# Mutating an antibody Fv against a Dactylosporangium AMP-dependent synthetase/ligase domain-containing protein

Target, possibly a single domain (residues unprefixed): MDTDEVAVVGRGLTEIGLRAGGRVLIMMSGRPEHWLIHSAAVHVGATPVPLRPALSTDQLRLVARHSAAQLLVLEGSAELARWRPVLPGLPSLRRIVLVGEPAPEDLSLATVSLAYVRSAGALARRDDLGRRRSPV

Starting Fv (heavy chain H: and light chain L:, each numbered sequentially): VH: EVKLVESGGGLVKPGGSLKLSCAASGFNIDDYPMSWIRQTPEKRLEWVATIGMDRGRTYYPDSVKGRFTISKDNARNTLYLQMSSLRSGDTALYYCTRITNYYRGLNVWGQGTTVTVSS VL: DVLMTQTPLSLPVSLGDQASISCRSSQSVSESSGNYNFEWYLQKPGQSPKLLIYKASKRFSGVPDRFSGSGSGTDFTLKISRVEAEDLGVYYCFQGNLISQTFGSGTKLEIK

The predicted pose of the binder on its target:
């Protein structure tokens, strides 16, 4: 991963609701996106909280109760299905990020793809550069 | 049931102002990017404005930039389009739309509200 | 700045016919960097537009498999294998992202 991509993804995370000092729960296998999301969260002053994929539903509830997480980042719809009964315990949660495309059954949740996050970050970066050049 | 209902259209003179509303039900507007799309009398579909999730960024085509403002009120679950310096070319049926948060297109449309700009 | 040219503008058919609608973009459609999303919409008489196809070739939920989309770059095609009465209306191609959205001029699918 290059540092420009970390900055772009970080900017995208703020565009979907992540605030400085916010917490990001991350549960996925050892894949490059894990490092990218972790680094992007740190880049924007947030706190990444990695979780082992093997945790039970009861263990997820315990984590949720004490996390005050703003974002939940998962690999895909199978992992989201494990979290569905846990979501009421995340009152600060603003968005769920999936590395892949969400399944149709996930459309009723506040769910975005990592591709959306990258796109939002890239467009916001371009918009910011344009605004700095404008008088007023 | 997911639903969008536009209101606030009407007849207005050139140079006038009008504010459109779009009431959303069945989902939280803060969770999706939202757009206004208009359909001209010639049946062309034209993008007018987009607002991102949360307190997200706003985007406009050059044809309306500086004249139109998209906004939302999360407490009322309502999207707005403030239009000023209206021209005859702004005459259209204005649709409120929801964009999928995976970029799978404009998947929910309202019925539209008509704006007619005429002397 | 993107220009979307649809052909034909009017497509008369008999029920059961195969139909084909073309769309050409003045700029290449790319899935990278947020400049992607080629889509097809259908507006039936008296209704608002409905999403049929996204990412050039993927059917949206509930869209019959008689609809298929294809193409890449600047040239895209929507095909209907057997036209039914419920398929009549105006079809629009679309290219866009959060900051730029452009519709084609429309193709009216109508009975001969």
């Amino acid at each position: 991963m290059d540092t420009d991509e970390v900055a772009v993804v970080g900017r995208g995370l703020t565009e979907i609701g992540l605030r400085a000092g916010g917490r990001v729960l991350i549960m996925m296998s050892g894949r490059p996106e894990h490092w990218l999301i972790h680094s992007a969260a740190v880049h924007v002053g947030a706190t990444p909280v990695p979780l082992r994929p093997a945790l039970s539903t009861d263990q997820l509830r315990l984590v949720a109760r004490h996390s005050a997480a703003q974002l939940l980042v998962l690999e895909g719809s199978a992992e989201l299905a494990r979290w569905r009964p846990v979501l009421p315990g995340l009152p600060s949660l603003r968005r769920i990020v999936l590395v892949g495309e969400p399944a149709p059954e996930d459309l009723s949740l506040a769910t975005v793809s990592l591709a959306y996050v990258r796109s939002a970050g890239a467009l916001a970066r371009r918009d910011d550069l344009g605004r700095r050049r404008s008088p007023v | 049931e997911v639903k969008l209902v536009e209101s606030g259209g009407g007849l207005v003179k050139p140079g006038g102002s009008l504010k459109l509303s779009c009431a959303a039900s069945g989902f939280n507007i803060d969770d999706y990017p939202m757009s206004w799309i208009r359909q001209t009398p010639e049946k062309r579909l034209e993008w007018v404005a987009t607002i991102g999730m949360d307190r997200g960024r706003t985007y406009y085509p050059d044809s309306v930039k500086g004249r139109f403002t998209i906004s939302k009120d999360n407490a009322r679950n309502t999207l707005y389009l403030q239009m000023s310096s209206l021209r005859s070319g702004d005459t259209a049926l204005y649709y409120c739309t929801r964009i999928t948060n995976y970029y799978r297109g404009l998947n929910v449309w309202g019925q539209g509200t008509t704006v007619t700009v005429s002397s | 700045d993107v220009l979307m040219t649809q052909t034909p503008l009017s497509l008369p058919v008999s029920l059961g016919d195969q139909a084909s609608i073309s769309c050409r973009s003045s700029q290449s459609v790319s899935e990278s960097s947020g400049n992607y999303n080629f889509e097809w919409y259908l507006q039936k008489p008296g209704q608002s537009p409905k999403l049929l196809i996204y990412k050039a070739s993927k059917r949206f939920s509930g869209v019959p498999d008689r609809f298929s989309g294809s193409g890449s770059g600047t040239d895209f095609t929507l095909k209907i294998s057997r036209v039914e009465a419920e398929d009549l209306g105006v079809y629009y191609c679309f290219q866009g992202n959060l900051i730029s959205q452009t519709f084609g001029s429309g193709t009216k699918l109508e009975i001969k």

All structures and changes in binding described here are computational predictions, unconfirmed by experiment.

## Candidate 1

Q: How do H:p.Arg57Asn and L:p.Leu98Trp compare with the incumbent, the best design so far and at this point the starting one?

A: The pair is predicted to weaken binding. In CDR-H2, H:Arg57 forms salt bridges with the target's helical Glu15, Asp127 and Asp128, while L:Leu98 in CDR-L3 rests against Tyr116 and Leu123. The candidate cannot be placed reliably, so its contacts are unknown. Lost charge or added bulk could be responsible.

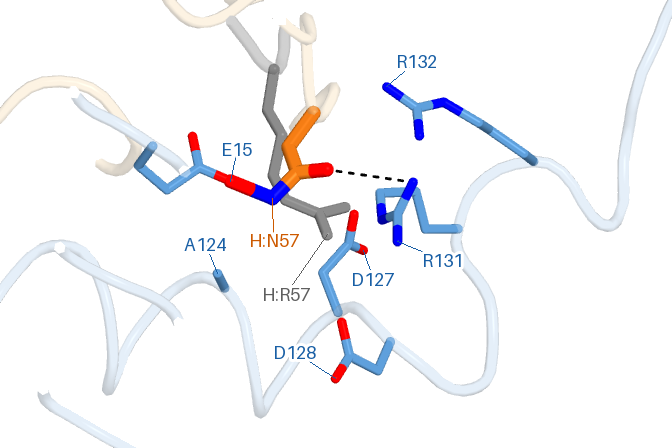
H:p.Arg57Asn near Glu15, Asp127 and Asp128, with the old side chain gray, the new one orange and target residues blue. Only one of the repeated predictions is pictured each time, with dashes for its possible hydrogen bonds; the description keeps to bonds found in a majority of the models.

## Candidate 2

Q: What does H:p.Arg57His do on its own?

A: It is computed to be unfavorable, again without a dependable binding orientation. Histidine, like asparagine, is shorter than arginine and largely uncharged. The acidic cluster probably needs a long, positive side chain, despite the target's nearby Arg11 and Arg131.

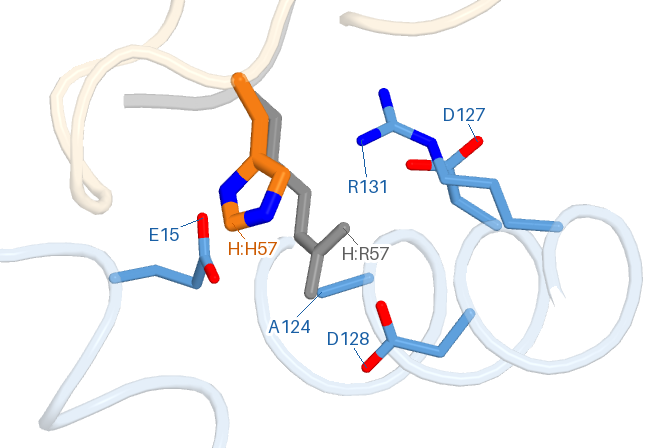
H:p.Arg57His, overlaid on the earlier design's pose, near Glu15, Asp127 and Asp128.

## Candidate 3

Q: What follows from combining H:p.Asp54Asn with H:p.Asn101Phe?

A: The combination is predicted to be deleterious. H:Asp54 in CDR-H2 pairs with Arg19 and Arg94, and H:Asn101 in CDR-H3 hydrogen-bonds to the backbone of Thr111, on a target strand. One mutation removes a charge and the other a polar amide. Either could matter, and the candidate's placement is too uncertain to tell.

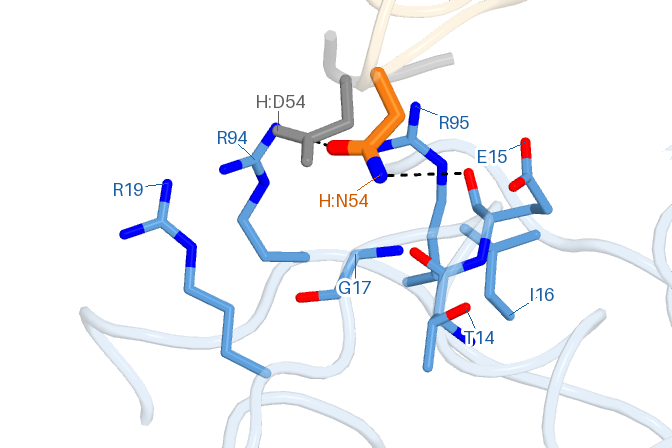
H:p.Asp54Asn beside Gly17, Arg19 and Arg94.

## Candidate 4

Q: What is the effect of H:p.Asp31Glu together with H:p.Asp54Glu?

A: Binding is predicted to weaken. H:Asp31 in CDR-H1 forms a salt bridge with Arg95, as H:Asp54 does with Arg19 and Arg94. Glutamate keeps the charge but adds a carbon, so reach may matter at one or both sites. No trustworthy complex emerges to check this.

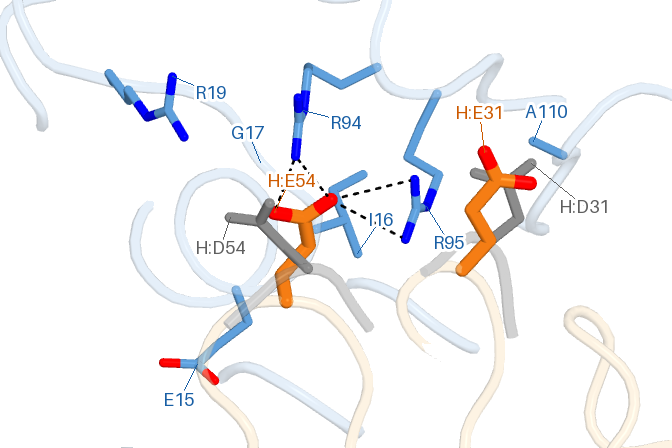
H:p.Asp31Glu and H:p.Asp54Glu with Arg19, Arg94 and Arg95.

## Candidate 5

Q: How does the antibody fare with H:p.Tyr102His and L:p.Ser33Asn?

A: These mutations are predicted to be beneficial, and both enter the new incumbent. In CDR-H3, H:Tyr102 lies against Pro102, Thr111 and Val112, whereas histidine only grazes Ser113, Ala115 and Tyr116. Position L:33 in CDR-L1 has no persistent target contact before or after. The contacts do not explain the gain, and neither mutation can be credited alone.

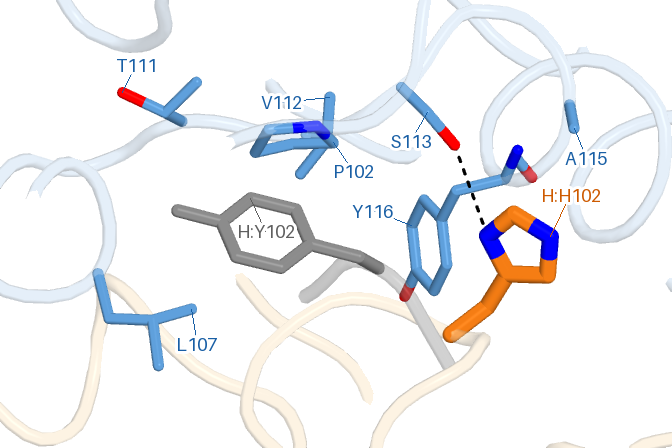
H:p.Tyr102His among Pro102, Thr111, Val112, Ser113, Ala115 and Tyr116.

## Candidate 6

Q: What happens when H:p.Pro33Ala and L:p.Glu31Asp are added?

A: They are predicted to strengthen binding and are carried forward. H:Ala33 in CDR-H1 keeps proline's contact with Tyr116, while position L:31 in CDR-L1 still has no lasting partner. H:Tyr32 loses its hydrogen bond to the Leu107 backbone, but the H:Asn101 backbone gains bonds to Ser113, and H:His102 bonds to the Thr111 backbone. Closer pairing of CDR-H3 with this strand may explain the gain, whichever mutation brings it about.

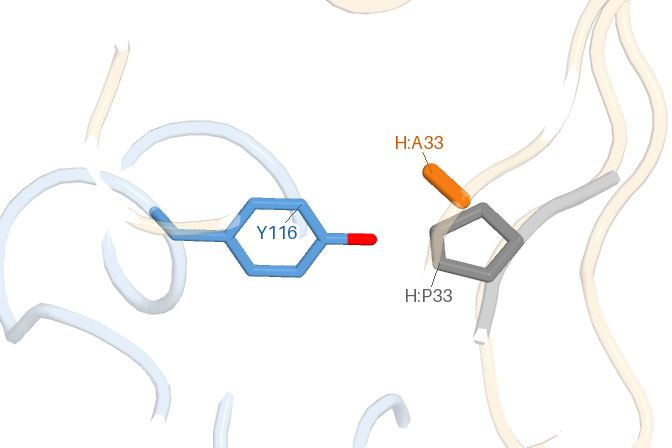
H:p.Pro33Ala next to Tyr116.

## Candidate 7

Q: Where do H:p.Asn101Asp and H:p.His102Tyr take the design?

A: The result is computed to be strongly unfavorable. H:Asp101 bonds to Ala103 and Ser113 but gives up asparagine's contacts with Thr111 and Val112. H:His102 nestles against Thr111 through Ser113, whereas tyrosine lies on the helix at Ala115, Tyr116 and Ser119. The salt bridge from L:Lys55 to Glu101 also disappears. Together the mutations seem to loosen the loop's hold on the strand.

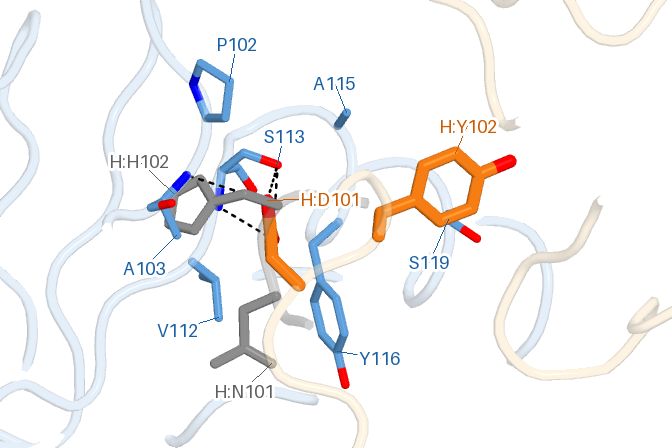
H:p.Asn101Asp and H:p.His102Tyr with Ala103, Val112, Ser113 and Tyr116.

## Candidate 8

Q: What comes of H:p.Arg104Leu in CDR-H3?

A: It is computed to be favorable and becomes the incumbent. H:Arg104 forms a salt bridge with Glu101 and a hydrogen bond to the Pro102 backbone, whereas leucine leans on Tyr116. Along the same helix, H:Arg57 now meets Leu123, H:Tyr59 meets Arg126, and the H:Thr58 backbone bonds to Asp127. Nonpolar contact with the tyrosine ring, plus this closer seating of CDR-H2, apparently outweighs the lost polar bonds.

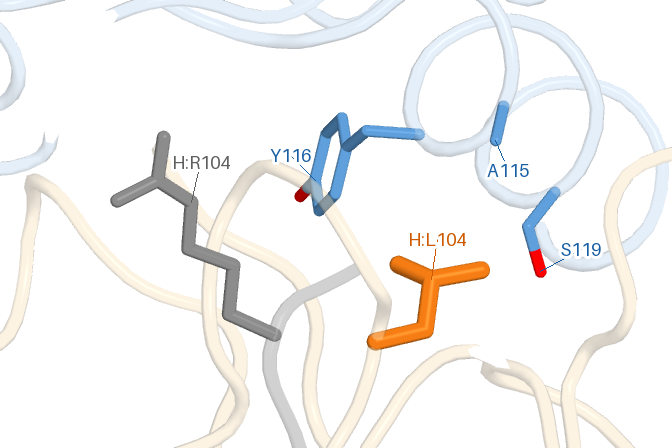
H:p.Arg104Leu near Ala115, Tyr116 and Ser119, with the old binder overlaid on the new pose.

## Candidate 9

Q: How do H:p.Asp54Gly and L:p.Ile99Leu affect the complex?

A: Together they are predicted to weaken binding. By now H:Asp54 only brushes the target, and glycine does likewise. L:Ile99 in CDR-L3 spans Ala122, Leu123 and Arg126, but leucine retains only Leu123. The CDR-H2 contacts just gained on the helix also vanish. Isoleucine's branching may fit better, although glycine's flexibility could contribute too.

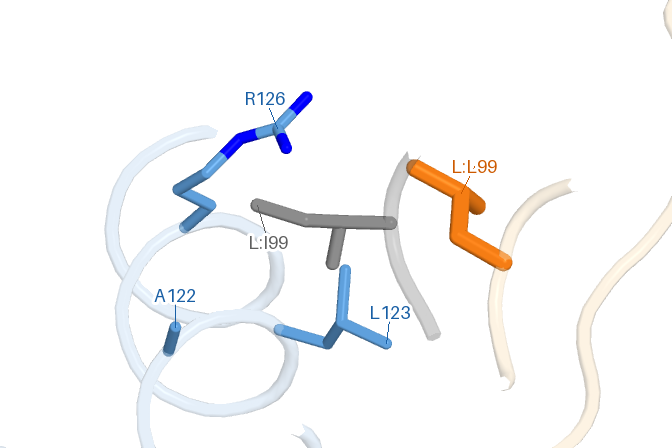
L:p.Ile99Leu facing Ala122, Leu123 and Arg126.

## Candidate 10

Q: What is the outcome of H:p.Met53Leu with L:p.Gly34Val?

A: The prediction is a large weakening of binding. H:Leu53 in CDR-H2 keeps methionine's neighbors, Ile16, Arg95 and Tyr116, and adds a backbone hydrogen bond to Tyr116. Position L:34 in CDR-L1 makes no consistent target contact. However, H:Thr58 loses its bond to Asp127 and H:Tyr59 leaves Arg126, which suggests poorer seating on the helix.

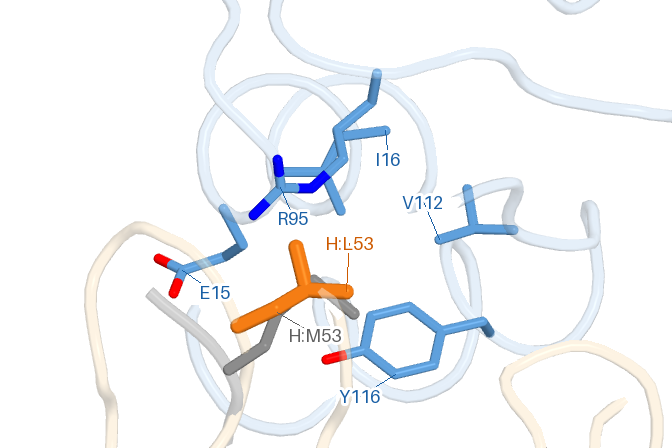
H:p.Met53Leu among Ile16, Arg95 and Tyr116.

## Candidate 11

Q: What do L:p.Asn35Glu in CDR-L1 and L:p.Ala56Val in CDR-L2 do?

A: They are predicted to be strongly deleterious. Neither position holds a stable target contact before or after, yet H:Arg57, H:Thr58 and H:Tyr59 lose their respective contacts with Leu123, Asp127 and Arg126. Added charge or bulk may reshape the antibody's loops, but direct contacts offer no explanation.

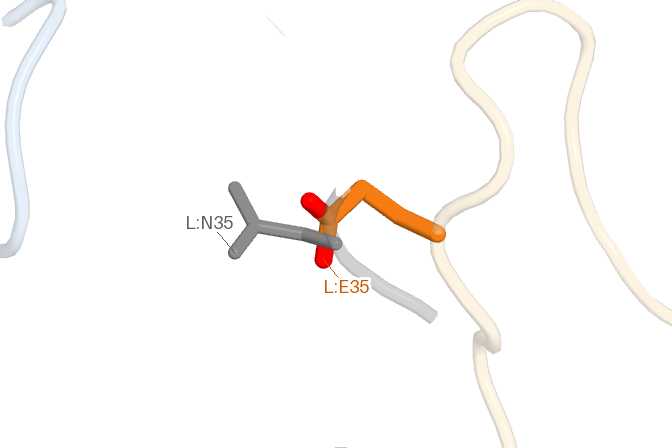
L:p.Asn35Glu, with no target residue close enough to draw.

## Candidate 12

Q: How does H:p.Asp54Gly behave alongside H:p.His102Tyr?

A: This pairing is computed to be highly unfavorable. H:Gly54, like the aspartate, only skims the target. H:His102 hydrogen-bonds with Thr111 and Ser113, while tyrosine loses those bonds and lies against the loop residues Glu101 and Pro102. The antibody shifts and sheds helix contacts. As in candidate 7, the larger ring seems ill suited to the strand, though neither candidate isolates it.

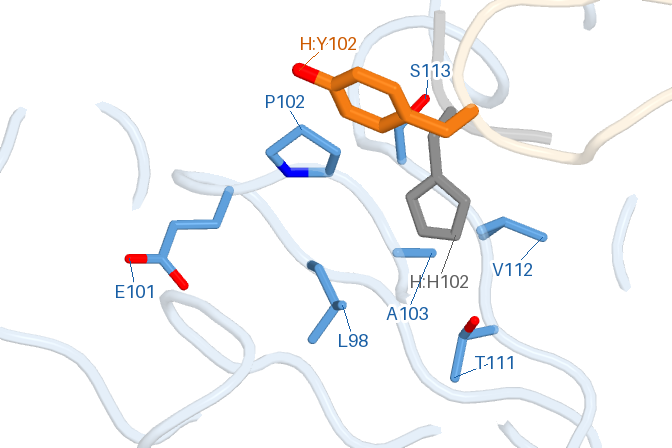
H:p.His102Tyr near Glu101, Pro102, Thr111 and Ser113.

## Candidate 13

Q: What does H:p.Met53Leu do by itself?

A: Alone, it is predicted to weaken binding. Leucine again touches Ile16, Arg95 and Tyr116 and adds the backbone bond, but the salt bridge from H:Asp31 to Arg95 and the bond from H:Thr58 to Asp127 are lost. Flexible, unbranched methionine probably fills this site with less disturbance to its neighbors.

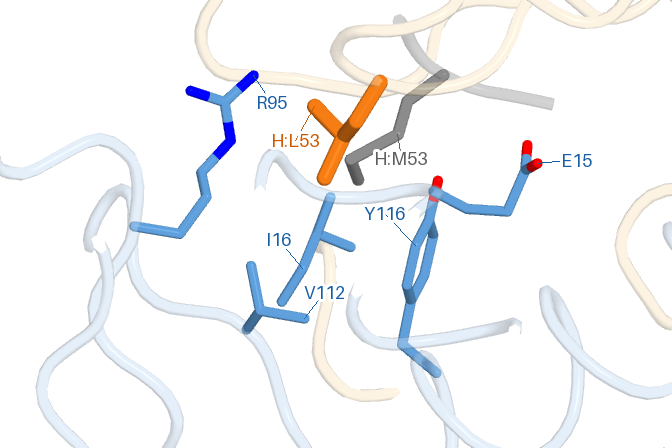
H:p.Met53Leu with Glu15, Ile16, Arg95, Val112 and Tyr116.

## Candidate 14

Q: What is the effect of L:p.Gln101Phe in CDR-L3?

A: It is predicted to weaken binding greatly. Neither side chain engages the target consistently. Even so, H:Thr58 and H:Tyr59 let go of Asp127 and Arg126, and H:Arg57 approaches the like-charged Arg11. The aromatic ring may disturb packing within the antibody, an indirect effect that these contacts cannot establish.

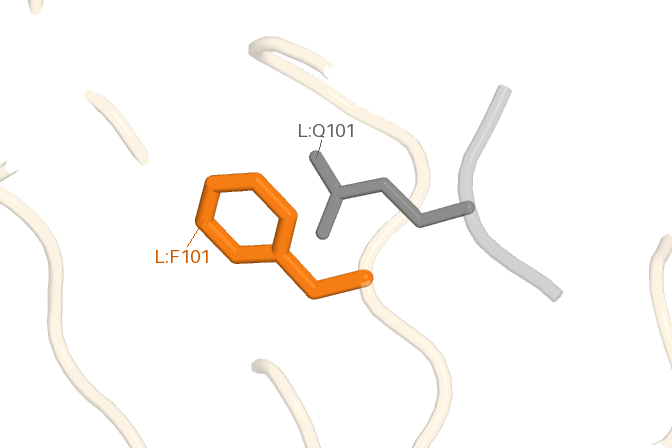
L:p.Gln101Phe, with no target residue within drawing range.

## Candidate 15

Q: How does CDR-H2 respond to H:p.Gly52Tyr and H:p.Arg55Phe?

A: These mutations are predicted to be severely deleterious. In the incumbent, H:Gly52 lightly contacts Leu123 and H:Arg55 forms a salt bridge with Glu15. The candidate has no reliable placement. Tyrosine may crowd the space glycine leaves, and phenylalanine cannot pair with an acid, but their effects are not separable.

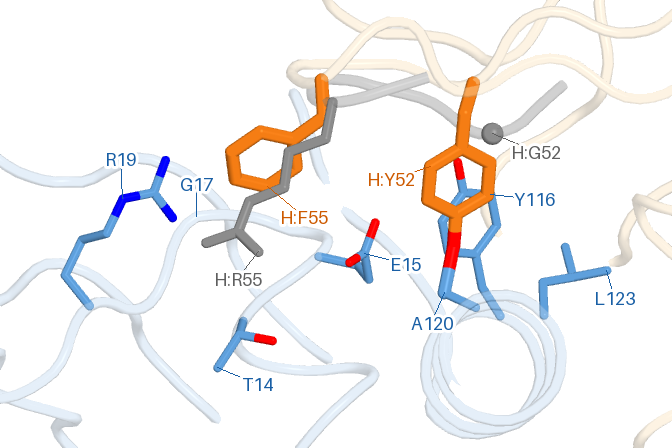
H:p.Gly52Tyr and H:p.Arg55Phe near Glu15, Tyr116 and Leu123.

## Candidate 16

Q: What does L:p.Gly34Val do by itself?

A: It is computed to be unfavorable. Neither residue keeps contact with the target, yet CDR-H2 again loses its bond to Asp127 and its contact with Arg126. CDR-L1 may need a backbone shape that glycine permits and valine resists. Both mutations of candidate 10 thus carry a predicted cost of their own.

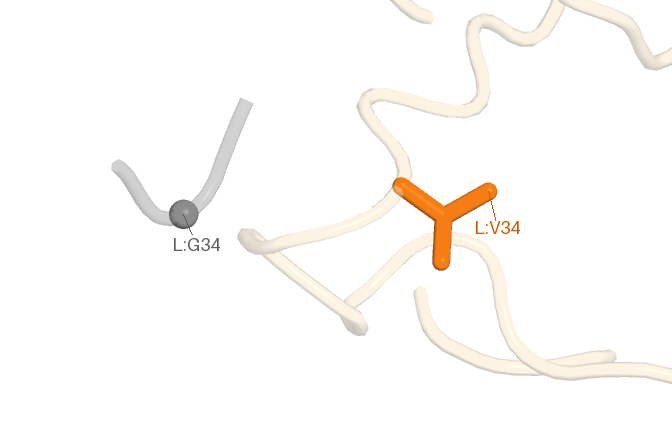
L:p.Gly34Val, with the old binder overlaid on the new pose and no target residue near enough to draw.

## The resulting design

Candidate 8 is the best overall, carrying H:p.Pro33Ala, H:p.Tyr102His, H:p.Arg104Leu, L:p.Glu31Asp and L:p.Ser33Asn. It is predicted to bind much more strongly than the starting design, with a confidently modelled interface.

Final sequence: VH: EVKLVESGGGLVKPGGSLKLSCAASGFNIDDYAMSWIRQTPEKRLEWVATIGMDRGRTYYPDSVKGRFTISKDNARNTLYLQMSSLRSGDTALYYCTRITNHYLGLNVWGQGTTVTVSS VL: DVLMTQTPLSLPVSLGDQASISCRSSQSVSDSNGNYNFEWYLQKPGQSPKLLIYKASKRFSGVPDRFSGSGSGTDFTLKISRVEAEDLGVYYCFQGNLISQTFGSGTKLEIK

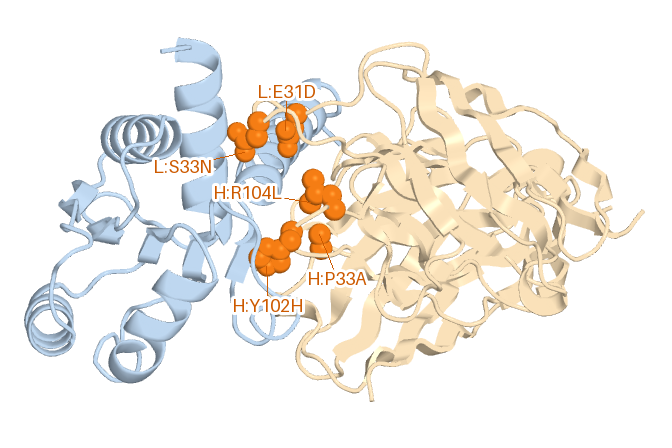
The whole final complex, with the target pale blue, the binder pale orange and side chains that differ from the start as orange spheres.

## What this target wants

The predictions favor nonpolar side chains along the helix from Tyr116 to Arg126. H:Ala33, H:Met53, H:Leu104 and L:Leu98 surround Tyr116, and L:Ile99 covers Leu123. Of these, leucine over arginine at H:104 and methionine over leucine at H:53 rest on single mutations.

Against the strand from Thr111 to Ser113, they favor compact hydrogen-bonding residues, H:Asn101 and H:His102, although neither was tested alone. Around these surfaces they favor complementary charges: above all H:Arg57 for Glu15, Asp127 and Asp128, with H:Arg55 facing Glu15, H:Asp31 facing Arg95 and L:Lys55 facing Glu101.

The predictions disfavor shorter, neutral residues at H:57, a return to tyrosine at H:102 in the combinations tried, and added bulk at L:34 or L:101, even though those two positions make no lasting target contact. They favor keeping CDR-H2 seated on the helix, since the backbone bond from H:Thr58 to Asp127 is lost in every later candidate that can be placed.